# Substitutions in an antibody Fv against a Lactiplantibacillus DUF5626 family protein

Target, a DUF5626 family protein from Lactiplantibacillus: MCSFTCKARATTHTYSVSEANYSWSASYKVKVVKNKIVKISNVKLHSFTGKIIGYSTAHNAKKATLTIVKSYKIVRTRIRLIATFSHGSLHVKAS

Starting Fv, with heavy (HC) and light (LC) chains each numbered sequentially: VH: QVQLQQSGPELVKPGASVKISCKASGYSFLPYIISWVKQRPGEGPEWIGRIVLDDGEDSSTGKFKDKATLTADKSSNTAYIHLSSLTSEDSAVYFCARWDKHPTFKYWGQGTTLTVSS VL: DIQMTQSPASLSASVGEAVTITCRLSENMFNYVAWYQQKQGKSPQLLVYRASKLGEGVPSRFSGSGSGTQFSLKINSLQPEDFGTYYCQHSFMMSFTFGGGTKLEIK

The predicted pose of the binder on its target:
């Protein structure tokens, strides 16, 4: 079948992560190399109510997190948009 | 249920200004975010901007920044759009709409017809 | 900014037929696309949100699909009340754009 050296398939993928709801929308990109998250990039944020006063990103090999701090009236809220990589796919959750 | 009631039709002369109202009623746990949409005859809807009734924060597209001013009266739960320096290009039906948590325009006012005629 | 190309601009079909309307976007909108029906002289009415979820009270003959840059609305087994104009609309970020519309006439 394969009469020459067979190469392993390239396993670099860039995924787009997003969430929108009544009060905010956000997106970012996650680069995965050999089934490991290596980079978060291209963060975009919008607030429909109140103001975004800051954000940060963090990741390990399996999880990427965008943390957003919003202020609405006198209340501050921390929002996390989390992407978990398992079994060759990303699973997205907001909290 | 949420209902949006708009003010009646307007017939005005070029160069004038007009103020269209949108009164929100019915129970709502979430603050009202009211959008304004322009639709000329035979054309698709065009989003102008939105206002949050709770605190009066507004934003609009660049196309409408010098044409439309969005305001709100929280005590009467009413949004307003003020259109200035009117021309025939401003003749259209103007809708208010409120979006839900998925963000879509689920609730619409009945529309206000604006005719700018010499 | 984001361009939306809706096709066809008009179509005519018989009661009982199925039709598909498409919407193509110049940028990725994930699944934040909605579909509306508008009857002459009335406000738009929500049919589909999040690309594929039916609005409250919308008949199951309507369905939406797609993600990213291409989206479709399908109407199975057309009914007389389905005539009107159909619009797609993106709702991601604070820049909302409607498609140009598809006028559906029932034979």
């Amino acid at each position: 079948m394969c009469s020459f050296t067979c190469k392993a398939r390239a396993t670099t993928h860039t995924y787009s992560v997003s969430e929108a709801n009544y009060s905010w929308s956000a997106s970012y990109k996650v680069k995965v190399v050999k089934n490991k998250i290596v980079k978060i990039s291209n963060v975009k944020l919008h607030s429909f109510t109140g103001k975004i006063i800051g954000y940060s990103t963090a990741h390990n090999a399996k999880k990427a997190t965008l943390t957003i701090v919003k202020s609405y009236k006198i209340v501050r809220t921390r929002i996390r948009l989390i992407a978990t990589f398992s079994h060759g796919s990303l699973h997205v959750k907001a909290s | 249920q949420v209902q949006l009631q708009q003010s009646g039709p307007e017939l005005v002369k070029p160069g004038a200004s007009v103020k269209i109202s949108c009164k929100a009623s019915g129970y709502s746990f979430l603050p009202y975010i009211i959008s304004w949409v322009k639709q000329r005859p035979g054309e698709g809807p065009e989003w102008i901007g939105r206002i949050v009734l709770d605190d009066g924060e507004d934003s609009s597209t660049g196309k409408f920044k010098d044409k439309a001013t969005l305001t709100a009266d929280k005590s009467s739960n009413t949004a307003y759009i003020h259109l200035s320096s009117l021309t025939s290009e401003d003749s259209a039906v103007y809708f208010c709409a409120r979006w839900d948590k998925h963000p879509t325009f689920k609730y619409w006012g009945q529309g206000t017809t604006l005719t700018v005629s010499s | 900014d984001i361009q939306m190309t809706q096709s066809p601009a008009s179509l005519s079909a018989s009661v009982g037929e199925a039709v598909t309307i498409t919407c193509r976007l110049s940028e990725n909108m994930f699944n934040y696309v909605a579909w509306y029906q508008q009857k002459q002289g009335k406000s738009p009415q929500l049919l589909v949100y999040r690309a594929s979820k039916l609005g409250e009270g919308v008949p199951s003959r309507f369905s939406g699909s797609g993600s990213g840059t291409q989206f479709s609305l399908k109407i199975n087994s057309l009914q007389p009340e389905d005539f009107g104009t159909y619009y797609c609309q993106h709702s991601f970020m604070m820049s909302f754009t409607f498609g140009g519309g598809t006028k559906l006439e029932i034979k």

All structures and binding outcomes here are computed, and none has been tested by experiment.

## HC D to Q at position 54 and HC P to Y at position 103

With these substitutions, predicted binding is weaker than for the starting design, which remains the template. HC D54 in CDR-H2 hydrogen-bonds to target Y72 and forms a salt bridge with target K73, while HC P103 in CDR-H3 rests against target A20. Glutamine removes the charge and tyrosine adds bulk, but the variant cannot be placed reliably, and neither change can be singled out.

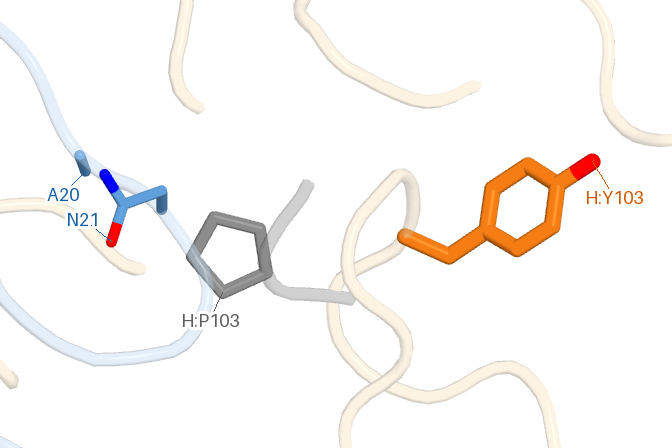
HC P to Y at position 103 is overlaid on the earlier pose by target A20 and N21, with the old side chain gray, the new one orange and target residues blue. The close-ups each come from a single predicted structure, whose polar contacts are dashed; a bond that most other predictions lack is treated as absent in the text.

## HC V to I at position 52

Isoleucine at this CDR-H2 position gives stronger predicted binding and becomes part of the template. Like valine, it lies against target T49. Elsewhere, LC F92 gains a backbone hydrogen bond to target S25 and contact with A26. HC P31 leaves target Y72, and the hydrogen bonds from HC I33 to target Y22 and HC D54 to target Y72 disappear. The benefit may come from a resettling of the whole interface.

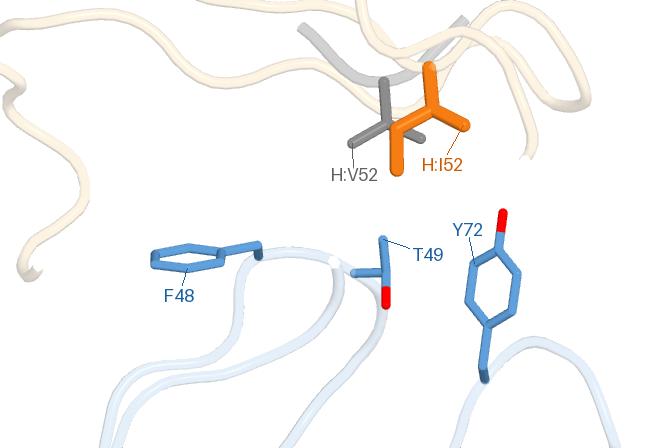
HC V to I at position 52 is shown with target F48, T49 and Y72.

## HC D to Y at position 55

Predicted binding weakens with tyrosine here, and the template is unchanged. HC D55 in CDR-H2 only grazes target Y72, whereas tyrosine lies against Y72 and K73 and hydrogen-bonds to the K73 backbone. The added contacts do not explain the decline.

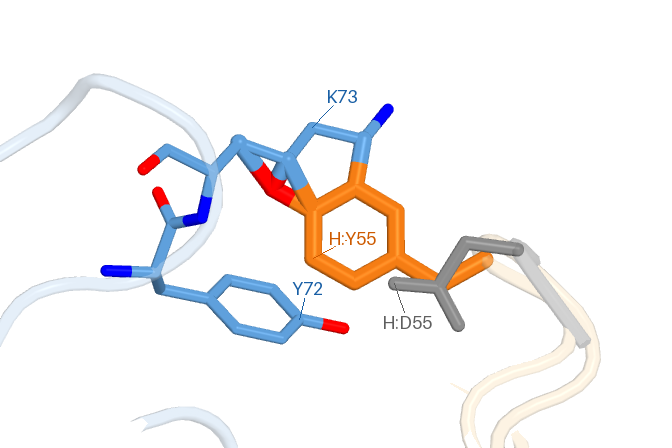
HC D to Y at position 55 is shown with target Y72 and K73.

## LC M to V at position 93

This CDR-L3 variant is predicted to bind more strongly and becomes the template. Both side chains contact target H46, and HC I52 now reaches target Y72 as well. A short, branched residue may keep the H46 contact with less flexibility to give up than methionine.

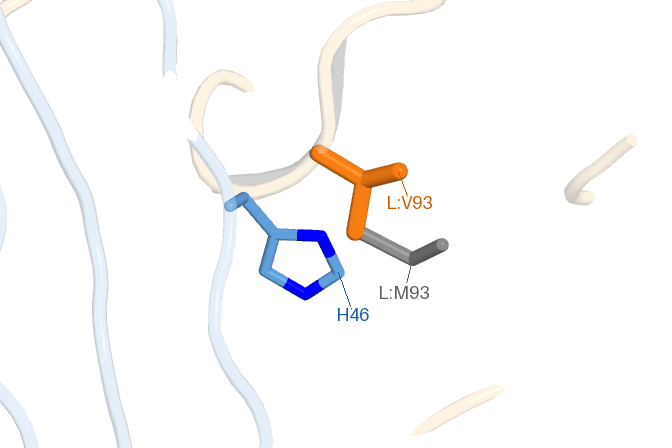
LC M to V at position 93 is shown with target H46.

## LC F to A at position 96

Alanine makes predicted binding much weaker and is not kept. LC F96 in CDR-L3 lies against target F48, and without its ring no dependable pose emerges. A methyl group probably cannot supply the nonpolar surface that this aromatic target residue needs.

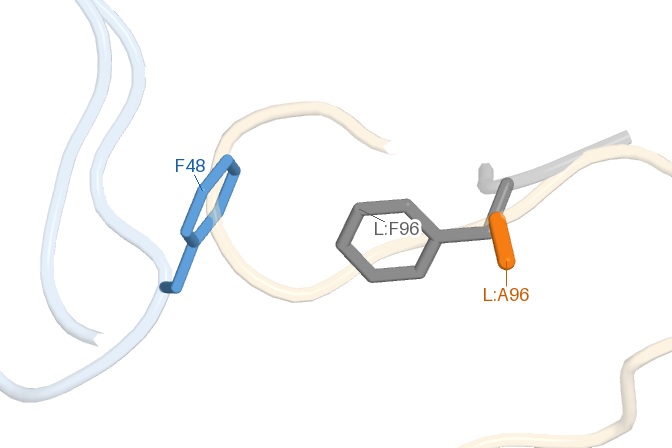
LC F to A at position 96 is overlaid on the earlier pose by target F48.

## HC L to T at position 30 and LC S to P at position 95

Together these strengthen predicted binding, and both enter the template. HC T30 in CDR-H1 keeps leucine's contact with target Y22. LC position 95 has no lasting target contact with either residue, though proline may stiffen CDR-L3. HC I33 gains contact with target T49, and HC D58 hydrogen-bonds to the target G50 backbone. The credit cannot be divided between the substitutions.

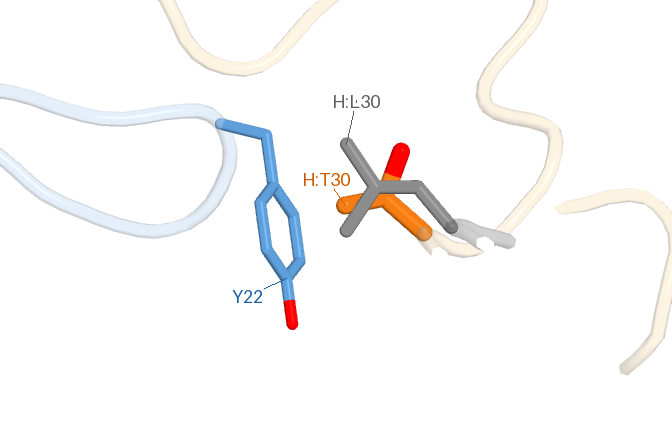
HC L to T at position 30 is shown with target Y22.

## LC Y to D at position 32 and LC F to L at position 96

Predicted binding is far weaker for this pair, so the template stands. LC Y32 in CDR-L1 covers target E19 and A20 and hydrogen-bonds to the A20 backbone. Aspartate only brushes A20 and may be repelled by E19, while LC L96 loses hold of target F48. CDR-H3 rearranges, forming new hydrogen bonds to target A20 and Y22, but those from HC W99 and LC R50 are lost. Either substitution could be responsible.

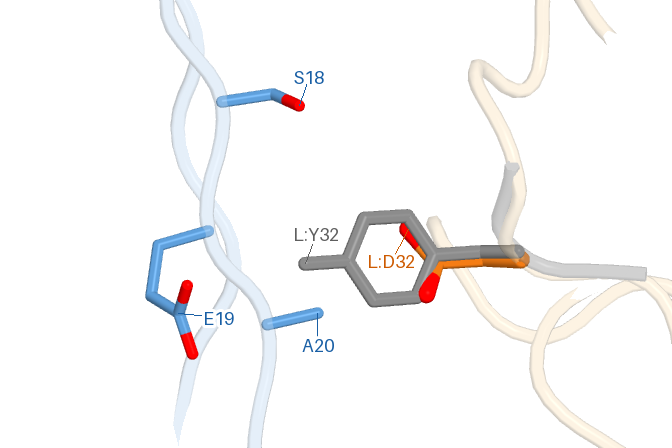
LC Y to D at position 32 is shown with target S18, E19 and A20.

## HC I to L at position 52 and LC V to P at position 93

The variant shows much weaker predicted binding and is set aside. In the template, HC I52 contacts target T49 and Y72, and LC V93 contacts target H46. Leucine moves the side-chain branch outward and proline constrains the backbone. Either might spoil the fit, but the pose is too uncertain to tell.

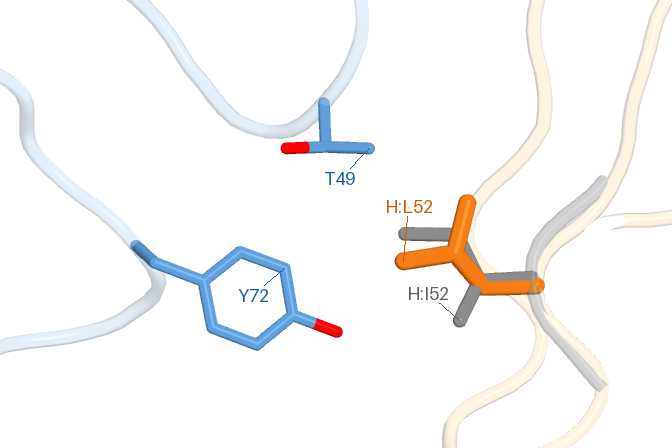
HC I to L at position 52 is overlaid on the earlier pose by target T49 and Y72.

## LC F to Y at position 30 and LC M to E at position 94

These polar replacements weaken predicted binding, and neither is retained. LC F30 in CDR-L1 lies across target S16, S18 and S27, but tyrosine finds no stable partner. LC position 94 in CDR-L3 leaves target F48 to contact V75 and form a backbone hydrogen bond with R76. HC D55 gains a salt bridge with target K73, while HC I33 and D58 lose their links to target T49 and G50. The Fv appears to have shifted across the surface.

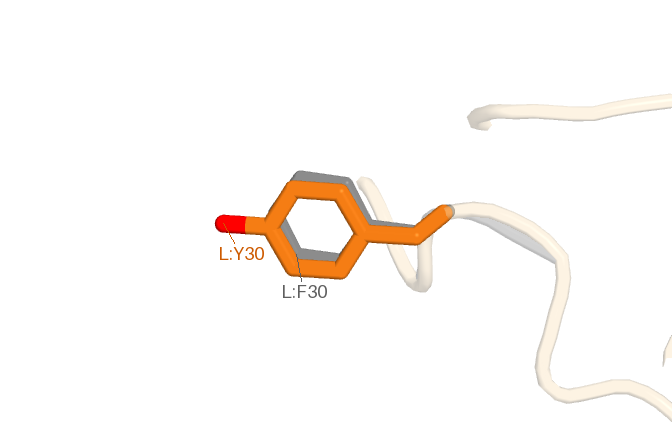
LC F to Y at position 30 is shown with the old binder overlaid on the new pose and no target residue near enough to draw.

## HC P to S at position 103

Serine leaves predicted binding much weaker, and the template keeps proline. HC P103 fits against target A20 and N21, whereas serine offers a hydrogen bond to the N21 backbone instead. That bond apparently cannot replace the ring's close fit or its restraint on CDR-H3.

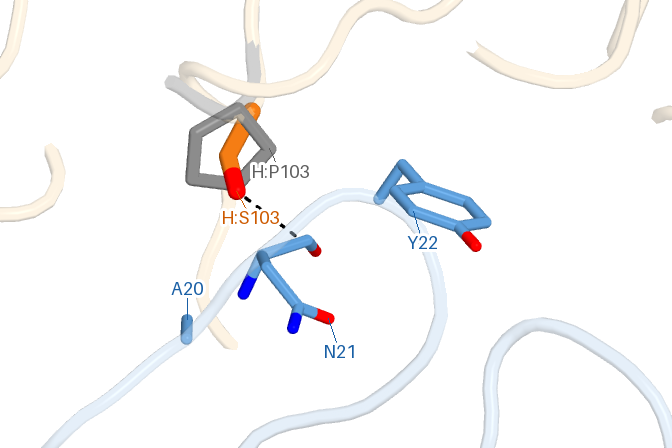
HC P to S at position 103 is shown with target A20, N21 and Y22.

## LC R to I at position 50

Predicted binding is weaker with isoleucine, which is not carried forward. LC R50 in CDR-L2 forms a salt bridge with target E19 and a hydrogen bond to the A20 backbone. Isoleucine can make neither and has no persistent contact. HC P103 also moves from target A20 and N21 to F48, and HC T30 leaves target Y22, suggesting that the arginine helps hold the Fv in register.

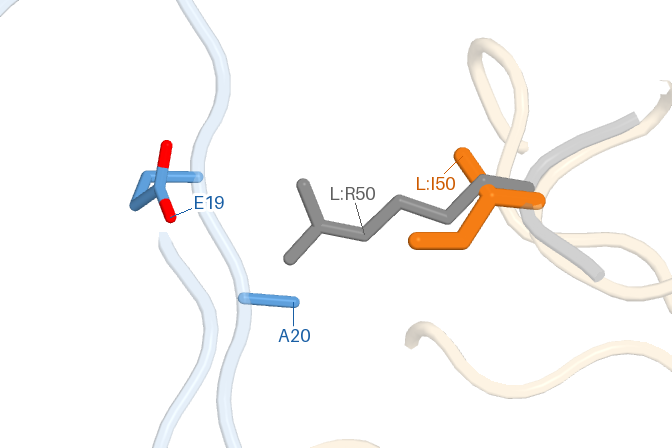
LC R to I at position 50 is shown with target E19 and A20.

## HC I to V at position 52 and HC D to H at position 55

Predicted binding is about the same, and the template stays. HC V52 keeps target T49 but falls short of Y72. HC D55 in the current template contacts target Y72 and K73 and hydrogen-bonds to Y72; histidine keeps the contacts without the bond. Both changes may be minor, or their effects may cancel.

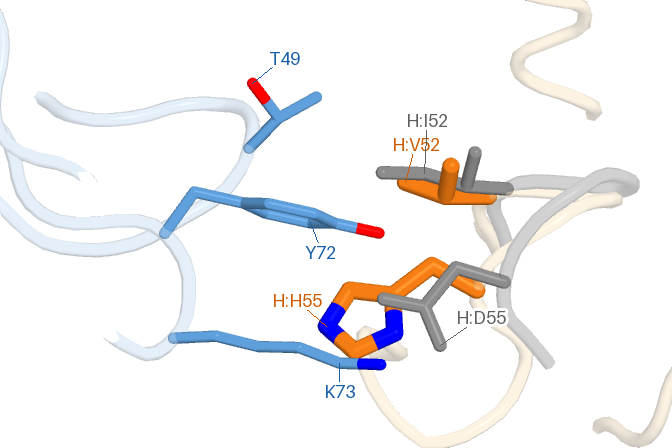
HC I to V at position 52 and D to H at position 55 are shown with target T49, Y72 and K73.

## HC P to K at position 31 and LC F to L at position 92

This combination is predicted to bind far more weakly and is dropped. HC P31 in CDR-H1 rests against target Y22. LC F92 in CDR-L3 spreads over target S18, A20, S25, A26, S27 and H46, with a backbone hydrogen bond to S25. Leucine offers less surface and lysine replaces a rigid ring with a flexible charge. With no trustworthy pose, their effects cannot be separated.

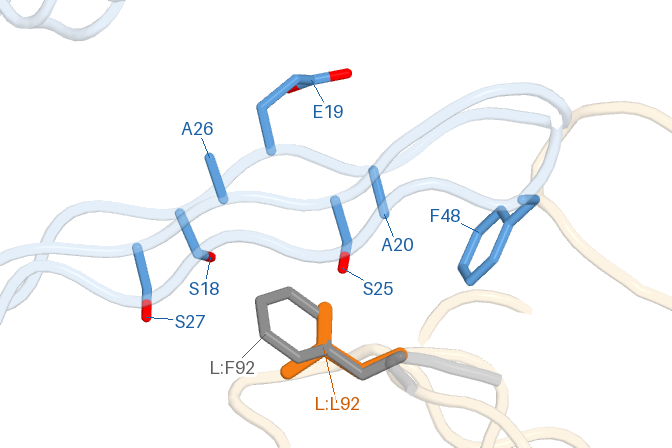
LC F to L at position 92 is shown with target S18, E19, A20, S25, A26, S27 and F48.

## LC Y to M at position 32

Methionine leaves predicted binding essentially unchanged, and the template retains tyrosine. The new side chain still covers target E19 and A20, although the hydrogen bond to A20 is gone and LC F92 loses contact with target S18 and A20. Covering this patch seems to matter more than the hydrogen bond.

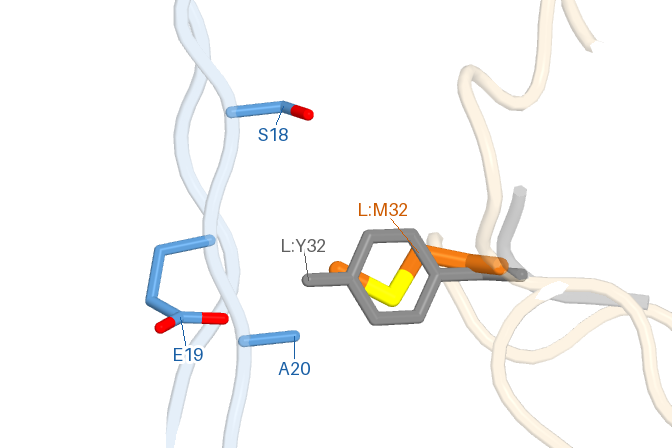
LC Y to M at position 32 is shown with target S18, E19 and A20.

## HC D to W at position 58

Tryptophan makes little difference to predicted binding and is not adopted. HC D58 in CDR-H2 hydrogen-bonds to the target G50 backbone and touches Y72, while tryptophan makes no consistent contact. These interactions therefore appear dispensable.

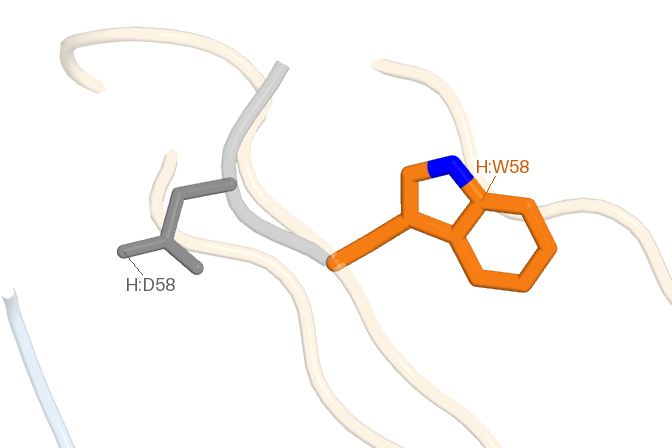
HC D to W at position 58 is shown with the old binder overlaid on the new pose and no target residue near enough to draw.

## HC R to I at position 50

Predicted binding becomes much weaker with this CDR-H2 substitution, so arginine stays. HC R50 hydrogen-bonds to the target F48 backbone. Isoleucine is shorter and has no side-chain donor, and the variant yields no reliable pose. The arginine probably anchors this target loop.

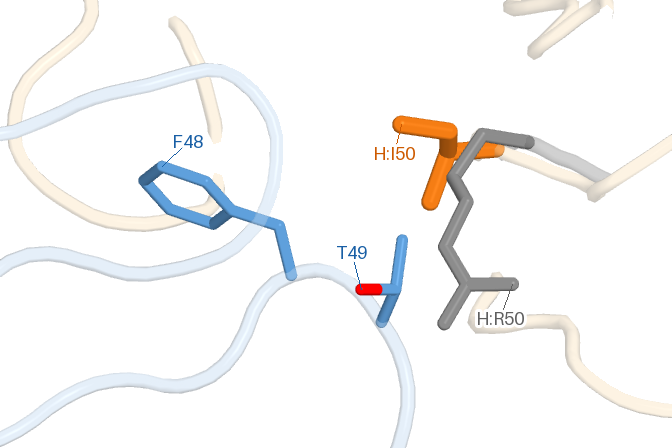
HC R to I at position 50 is shown with target F48 and T49.

## HC P to R at position 103

Arginine gives weaker predicted binding, and proline remains. It preserves contact with target A20 and N21 and adds hydrogen bonds to the N21 and W24 backbones. HC I33 and R50 gain contact with target F48, but HC I33 loses T49, HC I52 loses Y72 and HC D58 loses G50. As with serine, extra hydrogen bonding seems a poor exchange for proline's compact, rigid shape.

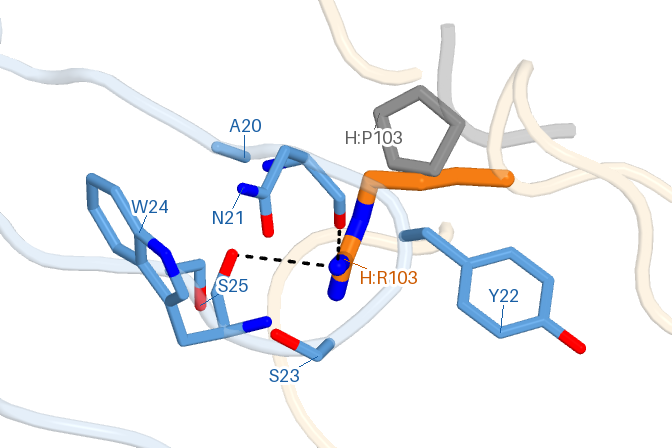
HC P to R at position 103 is shown with target A20, N21, Y22, S23, W24 and S25.

## HC D to H at position 100 and LC F to T at position 96

The pair weakens predicted binding and is not kept. HC position 100 in CDR-H3 only skims the target, near N21 and Y22 as aspartate and near Y22 as histidine. LC T96 loses target F48, and HC T30, I33 and D58 lose their links to target Y22, T49 and G50, respectively. The result fits the other replacements of LC F96, although histidine may contribute.

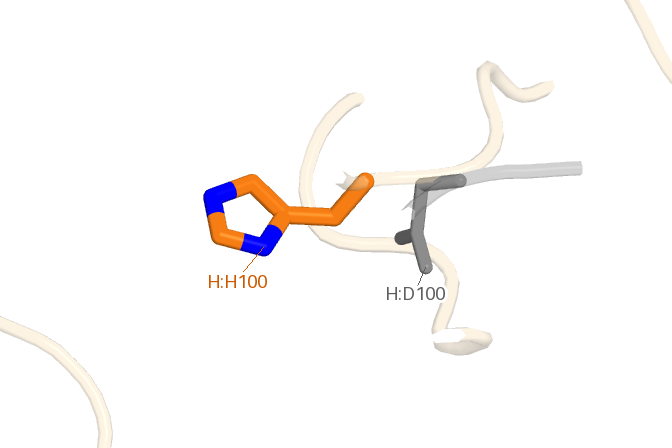
HC D to H at position 100 is shown with no target residue near enough to draw.

## The final design and what the target favors

The best design carries HC L to T at position 30, HC V to I at position 52, LC M to V at position 93 and LC S to P at position 95. Its modelled interface is confident, and its predicted binding is far stronger than that of the starting Fv.

Final sequence: VH: QVQLQQSGPELVKPGASVKISCKASGYSFTPYIISWVKQRPGEGPEWIGRIILDDGEDSSTGKFKDKATLTADKSSNTAYIHLSSLTSEDSAVYFCARWDKHPTFKYWGQGTTLTVSS VL: DIQMTQSPASLSASVGEAVTITCRLSENMFNYVAWYQQKQGKSPQLLVYRASKLGEGVPSRFSGSGSGTQFSLKINSLQPEDFGTYYCQHSFVMPFTFGGGTKLEIK

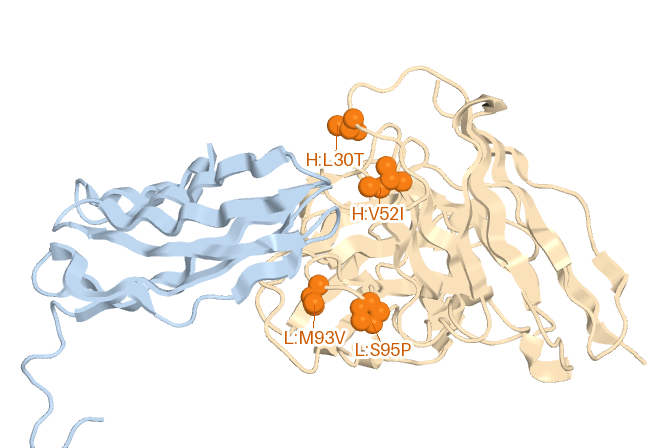
The final complex is shown with the target pale blue, the binder pale orange and side chains that differ from the start as orange spheres.

Around target F48, the predictions favor an aromatic ring at LC 96 and an arginine at HC 50 to reach the backbone, with HC W99 and LC M94 alongside. At target E19 to N21, they favor arginine at LC 50, proline at HC 103 and a sizable uncharged residue, tyrosine or methionine, at LC 32.

HC T30, P31, I33 and W99 surround target Y22, and LC F30 and F92 cover the serine-rich strands. These are reasonable to preserve, though none was varied alone. Compact branched residues suit HC 52 against target T49 and LC 93 against target H46. HC 58 appears tolerant, while HC 55 may accept histidine but fares worse with tyrosine.

The predictions argue against shrinking LC F96, making either arginine at position 50 nonpolar, or trading HC P103 for a hydrogen-bonding residue. They favor modest changes that preserve the existing fit, since added contacts alone often come with weaker predicted binding.